# Mutating an antibody Fv against Leptospiraceae LEPBI_I0950

An arginine in a target loop is the landmark of this site, touched by both VH and VL of the starting antibody. The target is the putative regulatory protein LEPBI_I0950 from Leptospiraceae, and the site also includes a basic stretch of helix and a strand surface carrying leucines and an aspartate.

Target sequence: MSSFPVLNVGFSNVVFVSKILTILLADSAGAKRLRTEAKSENRLIDATCGRKTRSVLVLESGHILLSAIRPESLSKRLETGDNHIGEGEEESED

Starting Fv: VH: EVQLLESGGGLVRPGGSLRLSCAASEFTFDDYIMVWVRQAPGKGLEWVSAISDEDDFTYYADSVKSRFTISRDNSKNTLYLQMNSLRAEDTAVYYCARRSDSEDSMGSLWGRGTLVTVSS VL: QSVLTQPPSVSAAPGQKVAVSCSGSSSNIGRNYVSWYQQLPGTAPKLLIYDNNKRPSGIPDRFSGSKSGTSATLGITGLQTGDEADYYCGTIDSSNSNNVFGGGTRLTVL

Structure prediction before any mutation:
Amino acid sequence: MSSFPVLNVGFSNVVFVSKILTILLADSAGAKRLRTEAKSENRLIDATCGRKTRSVLVLESGHILLSAIRPESLSKRLETGDNHIGEGEEESED
Amino acid sequence: EVQLLESGGGLVRPGGSLRLSCAASEFTFDDYIMVWVRQAPGKGLEWVSAISDEDDFTYYADSVKSRFTISRDNSKNTLYLQMNSLRAEDTAVYYCARRSDSEDSMGSLWGRGTLVTVSS
Amino acid sequence: QSVLTQPPSVSAAPGQKVAVSCSGSSSNIGRNYVSWYQQLPGTAPKLLIYDNNKRPSGIPDRFSGSKSGTSATLGITGLQTGDEADYYCGTIDSSNSNNVFGGGTRLTVL
């Protein structure tokens, strides 16, 4: 059995890739509904450190994780295995 | 007009309470993180509190934790600050601000402020 | 006491230039975008610079911003008497999710 890789979701927070069901744009109506429902059921995880939510990750457990990293950057991290792609989305890049 | 308008300030005794409101107009309020920033007379800007766009997480300066509660009603385009157990050092002009949609810049749009005076 | 350190005041003659410094740490300026605010006497603050070095519409190009390491700088050239104001830097601190400001710098145009 291969080990479960991790995805960096911002600010050194990681999630096990095998536990991710989907990654949504935070602005989508579906993502907004999921955030509202998960809040009411105490199933939200804040990985944004107070920055704007850009991705909503649906986890296998039913928890909803909020990330400040854009879905396209998270997707590239998954595709390449490079957890540093899009580094700086939760912080400025000079 | 895109604007923010604070109300609810006034004179209150130490230990008292006030509720500030901030009415937003002419922009999509629920797309933005909103903040409260205060400025004591003759002093600099001090961040007080922030709330996520979907009302799921709140953040507070250490000086106001447990005493102040930020909230929002996205259906009414209104931001609130409930201030309890007020102290003389809470005397300030309180600004409502919209965080920049340009990657979390603080305060892209500011209200004109409302004065809170805490005095015996 | 402000989290970000700014000089209390700077001054220069009309037409000259000034720089306003803002010093922080790796968890705030080092990791996050810096914004600058102008506060004219008796008014609310106004966004002057965002994303370290970008200007909102209506802000003239004689205002500039830069960031290096854990420090940021606001540059103002061609000083005008209307530039007399307080200037604040601001950012987010990633260690505690706080929004943080500098203590402010009073610009005097002599």
């Amino acid at each position: 059995m291969s080990s479960f890789p991790v995805l960096n979701v911002g600010f050194s927070n990681v999630v096990f890739v095998s536990k991710i069901l989907t990654i949504l744009l935070a602005d989508s109506a579906g993502a907004k509904r999921l955030r509202t429902e998960a809040k009411s059921e105490n199933r939200l995880i804040d990985a944004t450190c107070g920055r704007k939510t850009r991705s909503v990750l649906v986890l296998e457990s039913g928890h909803i994780l909020l990330s400040a990293i854009r879905p396209e950057s998270l997707s590239k991290r998954l595709e390449t295995g490079d957890n540093h792609i899009g580094e700086g989305e939760e912080e400025s890049e000079d | 007009e895109v604007q923010l308008l604070e109300s609810g300030g006034g004179l209150v005794r130490p230990g008292g309470s006030l509720r500030l409101s901030c009415a937003a107009s002419e922009f999509t309020f629920d797309d933005y993180i909103m903040v409260w920033v205060r400025q004591a007379p003759g002093k600099g800007l001090e961040w007080v509190s922030a709330i996520s766009d979907e009302d799921d997480f709140t953040y507070y300066a250490d000086s106001v934790k447990s005493r102040f509660t930020i909230s929002r009603d996205n259906s009414k385009n209104t931001l609130y600050l409930q201030m309890n157990s007020l102290r003389a050092e809470d005397t300030a002009v309180y600004y409502c601000a919209r965080r920049s949609d340009s990657e979390d810049s603080m305060g892209s749009l500011w209200g004109r402020g409302t004065l809170v005076t805490v005095s015996s | 006491q402000s989290v970000l350190t700014q000089p209390p005041s700077v001054s220069a003659a009309p037409g000259q230039k000034v720089a306003v410094s803002c010093s922080g740490s790796s968890s705030n300026i080092g990791r996050n975008y810096v914004s600058w605010y102008q506060q004219l006497p008796g008014t609310a603050p106004k966004l002057l610079i965002y994303d370290n070095n970008k200007r909102p519409s209506g802000i003239p190009d004689r205002f500039s911003g830069s960031k290096s390491g854990t420090s940021a700088t606001l540059g103002i050239t061609g000083l005008q008497t209307g530039d007399e104001a307080d200037y604040y830097c601001g950012t987010i601190d990633s260690s505690n999710s706080n929004n943080v400001f500098g203590g402010g710098t009073r610009l005097t145009v002599l």

Numbering is sequential along each chain, without an antibody scheme, and the landmark arginine is target R51. All structures are predictions, and every outcome is computed from the modelled interface rather than measured. Each candidate is made from, and compared with, the best design so far: the incumbent.

## VH R99Q

VH R99Q is predicted to bind more tightly and becomes the incumbent. In CDR-H3, glutamine keeps the arginine's hydrogen bond to the target G50 backbone and also rests against target R51. Removing a positive charge near R51 plausibly helps. The pose shifts too, however: VH D53 and D56 lose their salt bridges to target R35, and D53 pairs with target K52 instead.

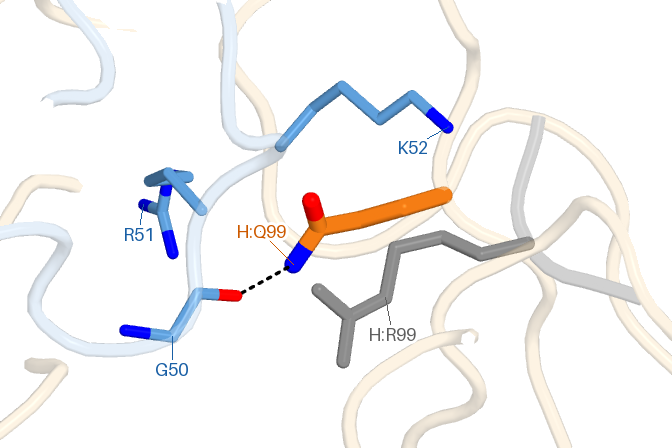
VH R99Q beside target G50, R51 and K52, with the old side chain gray, the new one orange and target residues blue. Dashes in these pictures mark polar contacts in a single prediction; the description keeps to bonds found in a majority of the models.

## VH D31V/Y59D

VH D31V/Y59D ranks far worse, and the model cannot place it reliably. In the incumbent, VH D31 makes a backbone hydrogen bond to target K52, while VH Y59 hydrogen-bonds to target D46 and covers C49 and G50. An aspartate facing D46 could repel it, but neither mutation is isolated.

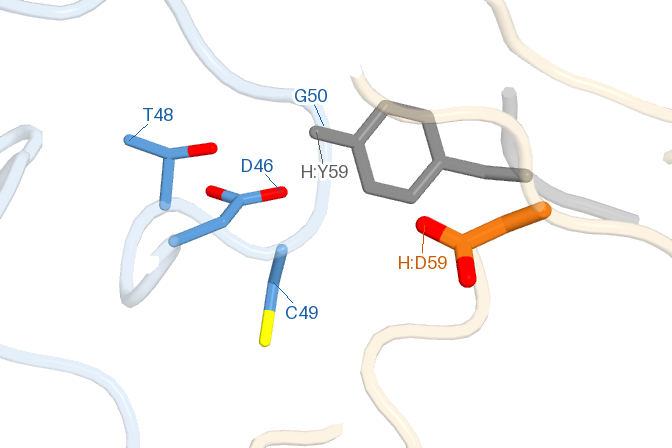
VH Y59D laid onto the earlier design's pose, with target D46, T48, C49 and G50.

## VH D101F/S102A

With VH D101F/S102A, the model finds binding less likely. VH D101 gives up a salt bridge to target K52 and a backbone hydrogen bond to R54, and the phenylalanine lies against target R51. VH S102's backbone hydrogen bond to target R70 also goes. The added packing seems a poor trade for those polar contacts.

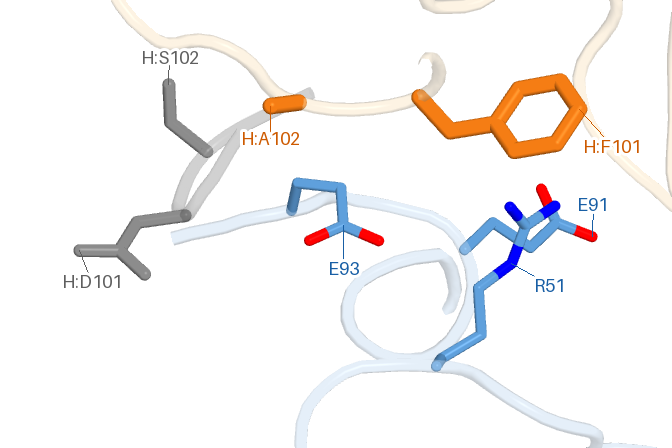
VH D101F/S102A with target R51, E91 and E93, the old binder laid onto the new pose.

## VH Y59F/VL N53D

VH Y59F/VL N53D is predicted to bind much more weakly. The phenylalanine ring still meets target D46, C49 and G50, but has no hydroxyl to bond to D46. VL 53 makes no consistent target contact in either form. That makes the hydroxyl the likelier explanation, though the VL mutation and contacts lost elsewhere may contribute.

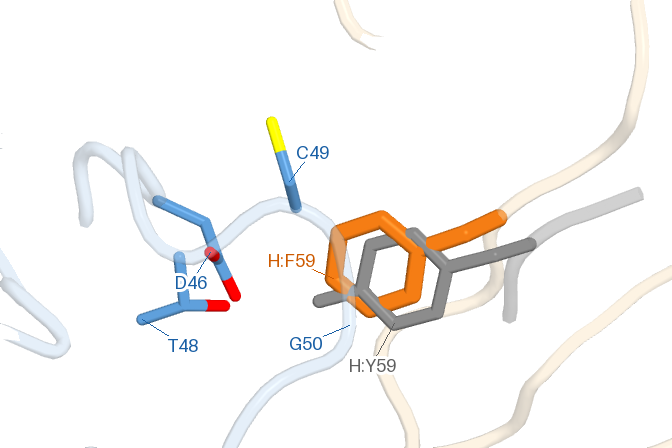
VH Y59F with target D46, T48, C49 and G50.

## VH D53P/VL T91Y

The candidate carrying VH D53P/VL T91Y ranks far worse and yields no trustworthy complex. Proline cannot keep VH D53's salt bridge to target K52 and may distort CDR-H2. VL T91 only grazes target R51, and tyrosine might crowd that space. Either could be responsible.

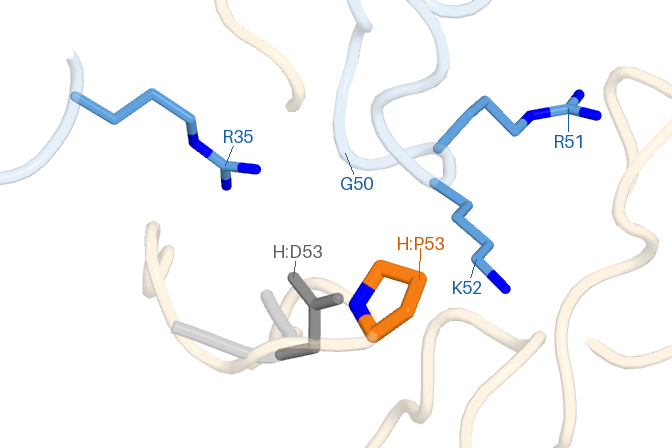
VH D53P with target R35, G50, R51 and K52.

## VH F57T

VH F57T is much less likely to bind, by the model, which finds no convincing placement for it. The incumbent's ring lies across target L44, D46 and L66. Threonine is probably too small and polar to cover those leucines.

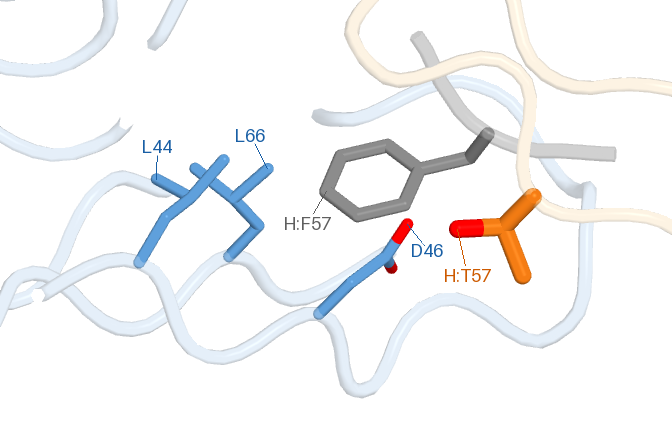
VH F57T with target L44, D46 and L66.

## VH I33M

VH I33M ranks worse. In CDR-H1, isoleucine touches target R51 and K52, whereas methionine touches G50 and R51. Elsewhere, VH Q99 gains a hydrogen bond to the target K52 backbone and VL K67 loses one to target G88. The longer, more flexible chain may fit this loop less well, but the contacts give no clear reason.

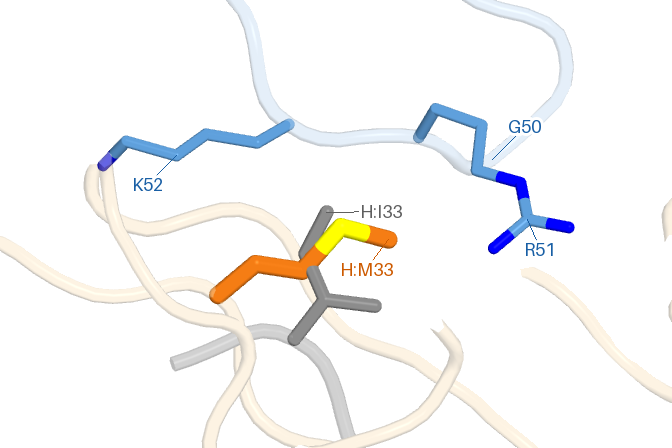
VH I33M with target G50, R51 and K52.

## VH D53E/VL N99D

Tighter binding is predicted for VH D53E/VL N99D, and both mutations join VH R99Q in the incumbent. The longer VH E53 forms a salt bridge with target R35 in place of K52, while still touching K52 and hydrogen-bonding to the T53 backbone. VH D56 regains its own bridge to R35. At VL 99, a hydrogen bond to target R51 becomes a salt bridge. Both mutations match acids to arginines, so the credit cannot be divided.

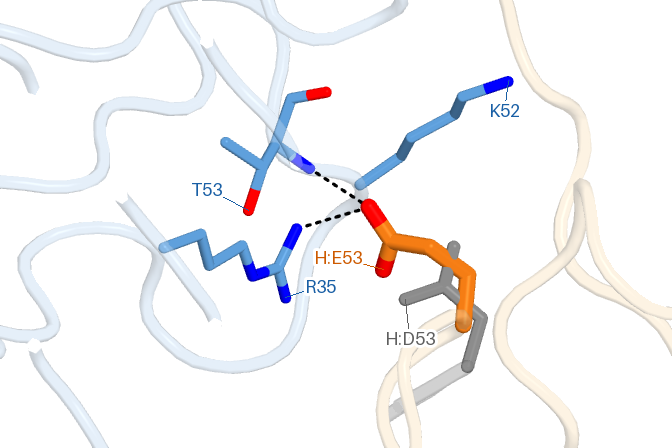
VH D53E with target R35, K52 and T53.

## VH Q99R/VL I92T

VH Q99R/VL I92T ranks far worse. The restored arginine still bonds to the target G50 backbone but puts positive charge close to target R51. VL T92 hydrogen-bonds to R51, at the expense of isoleucine's packing against target F11, C49 and R51. Repulsion would agree with the earlier VH R99Q result, and lost hydrophobic contact may add to it.

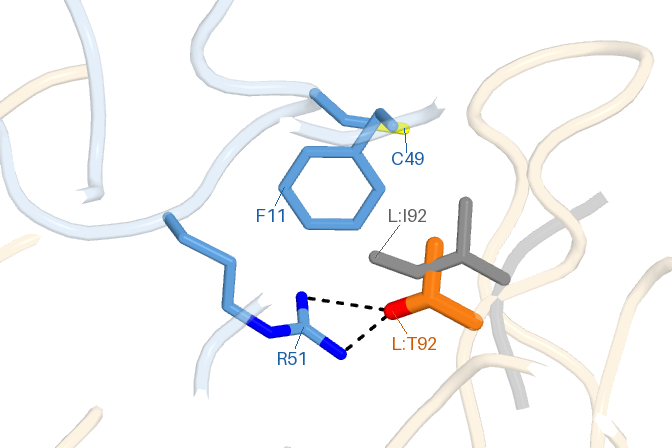
VL I92T with target F11, C49 and R51.

## VH Y59H/VL K54S

For VH Y59H/VL K54S, predicted binding is much weaker. Histidine stays against target G50 but loses the hydrogen bond to D46, and VL 54 loses its bond to target S92. New contacts elsewhere apparently do not compensate. This again suggests that the tyrosine hydroxyl matters, without isolating it.

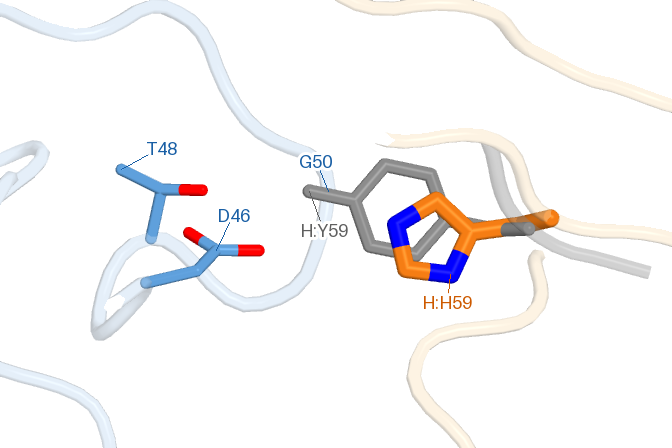
VH Y59H with target D46, T48 and G50.

## VH I33N/E54Q

VH I33N/E54Q ranks about level with the incumbent, which stays. VH 33 exchanges packing against target R51 and K52 for a hydrogen bond to the G50 backbone. VH 54 swaps a salt bridge with target K32 for a hydrogen bond to T36 and remains against R35. Both exchanges may be neutral, or they may cancel.

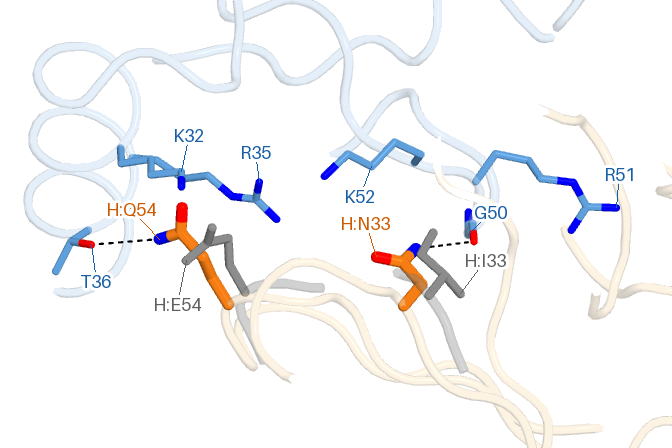
VH I33N/E54Q with target K32, R35, T36, G50, R51 and K52.

## VH F57R

VH F57R is predicted to bind more weakly. Arginine keeps contact with target D46 and L66, adding a salt bridge to D46 and hydrogen bonds to T48 and T53. However, it leaves target L44, and VH E53 loses its bridge to target R35. Extra polar bonds seem not to replace a ring over the leucines.

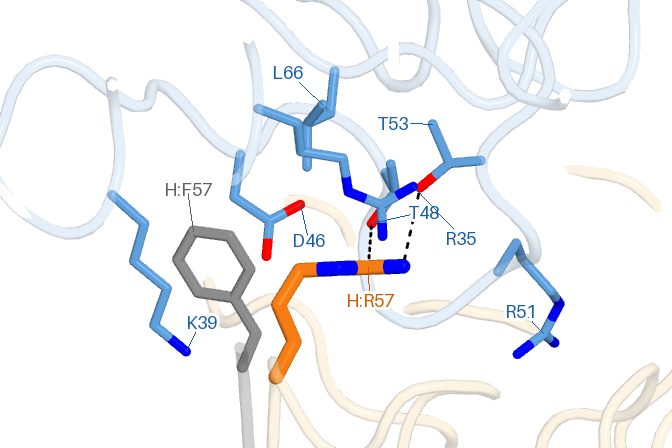
VH F57R with target R35, K39, D46, T48, R51, T53 and L66.

## VH E53Q/D56W

By the model, VH E53Q/D56W is less likely to bind. Both positions lose their salt bridges to target R35. Glutamine merely brushes target K52, while tryptophan spreads over R35, T36, K39 and L44. This basic helix appears to prefer complementary charge to bulk, though the mutations are only seen together.

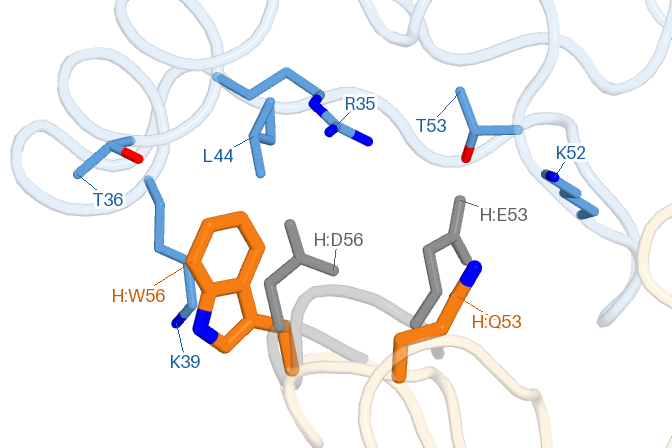
VH E53Q/D56W with target R35, T36, K39, L44, K52 and T53.

## VH D56S/VL Y33G

The VH D56S/VL Y33G candidate ranks worse. Serine offers target R35 a hydrogen bond in place of a salt bridge and no longer reaches K39 or L44. Glycine removes the VL ring that rests on target E89. Either loss could explain the result.

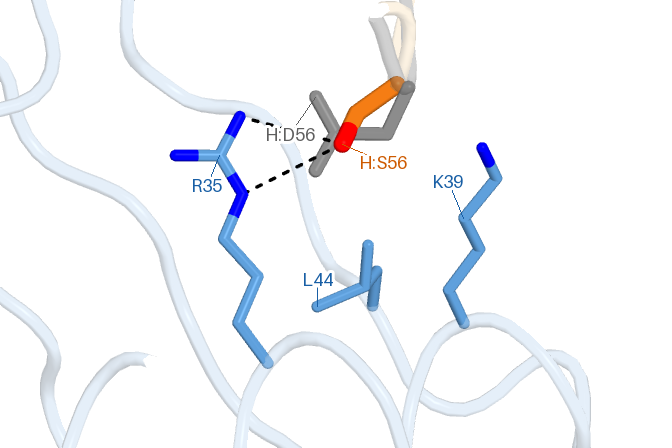
VH D56S with target R35, K39 and L44.

## VH F57V

Much weaker binding is predicted for VH F57V. Valine still touches target D46 but misses L44 and L66, and contacts rearrange elsewhere, with VH D104 losing its bridge to target R51. Reach seems to matter here: short valine and threonine both cost more than long arginine, even though valine is hydrophobic.

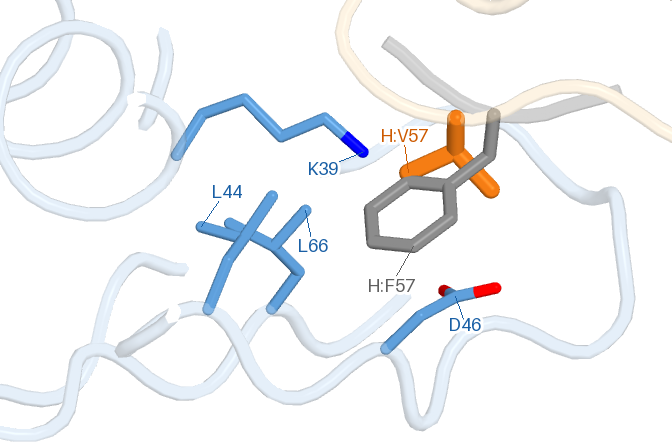
VH F57V with target K39, L44, D46 and L66.

## VH I33V/E103S

VH I33V/E103S ranks better and becomes the incumbent. Valine keeps contact with target K52 and lets go of R51, while VH Q99 gains a hydrogen bond to the K52 backbone. VH E103 has no stable partner in the previous incumbent, and serine only skims target R54. The contacts do not readily explain the gain, since the same Q99 bond appears with VH I33M, which ranks worse.

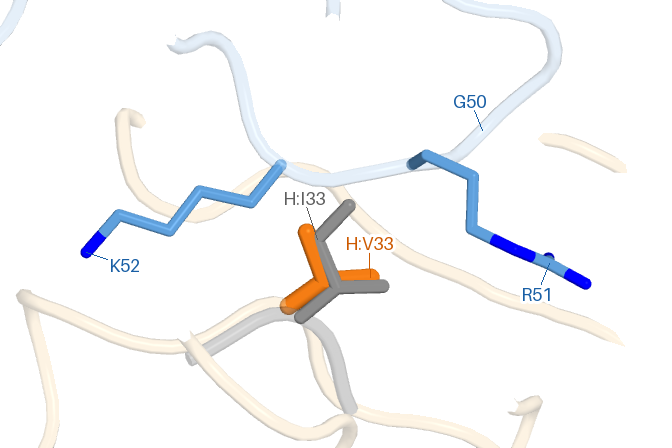
VH I33V with target G50, R51 and K52.

## VH I33V/D53E/R99Q/E103S with VL N99D

This combination is the best overall. It ranks far better than the starting Fv, and its interface is predicted with confidence.

Final Fv: VH: EVQLLESGGGLVRPGGSLRLSCAASEFTFDDYVMVWVRQAPGKGLEWVSAISEEDDFTYYADSVKSRFTISRDNSKNTLYLQMNSLRAEDTAVYYCARQSDSSDSMGSLWGRGTLVTVSS VL: QSVLTQPPSVSAAPGQKVAVSCSGSSSNIGRNYVSWYQQLPGTAPKLLIYDNNKRPSGIPDRFSGSKSGTSATLGITGLQTGDEADYYCGTIDSSNSNDVFGGGTRLTVL

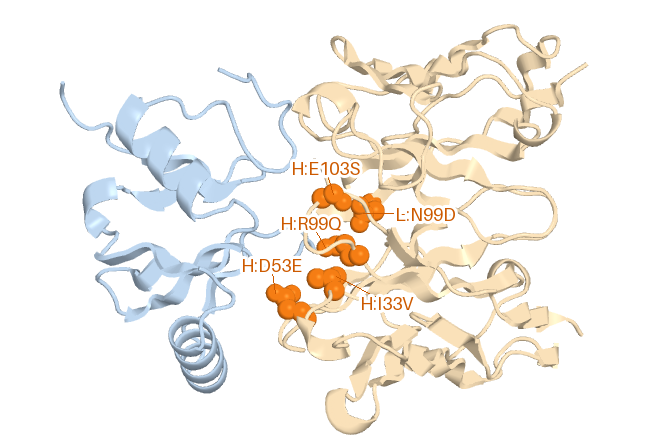
The whole final complex, with the target pale blue, the binder pale orange and side chains that differ from the start as orange spheres.

## What this target wants

Around target R51, the predictions favor acids at VL 99 and VH 104, and a neutral glutamine at VH 99 that bonds to the loop backbone. They also appear to favor a hydrophobic VL I92 against target F11 and C49.

On the strands, they favor a phenylalanine at VH 57 spanning target L44 and L66, and a tyrosine at VH 59 that hydrogen-bonds to target D46. At the helix, they favor VH E53 and D56 paired with target R35. VH 33 accommodates a compact residue such as valine. The preferences for VH F57 and Q99 rest on single mutations, while most others are inferred from paired mutations or retained contacts.

The predictions argue against positive charge beside target R51, short side chains or arginine at VH 57, methionine at VH 33, removing the VH Y59 hydroxyl, and trading the acids that face the target's basic residues for aromatic bulk.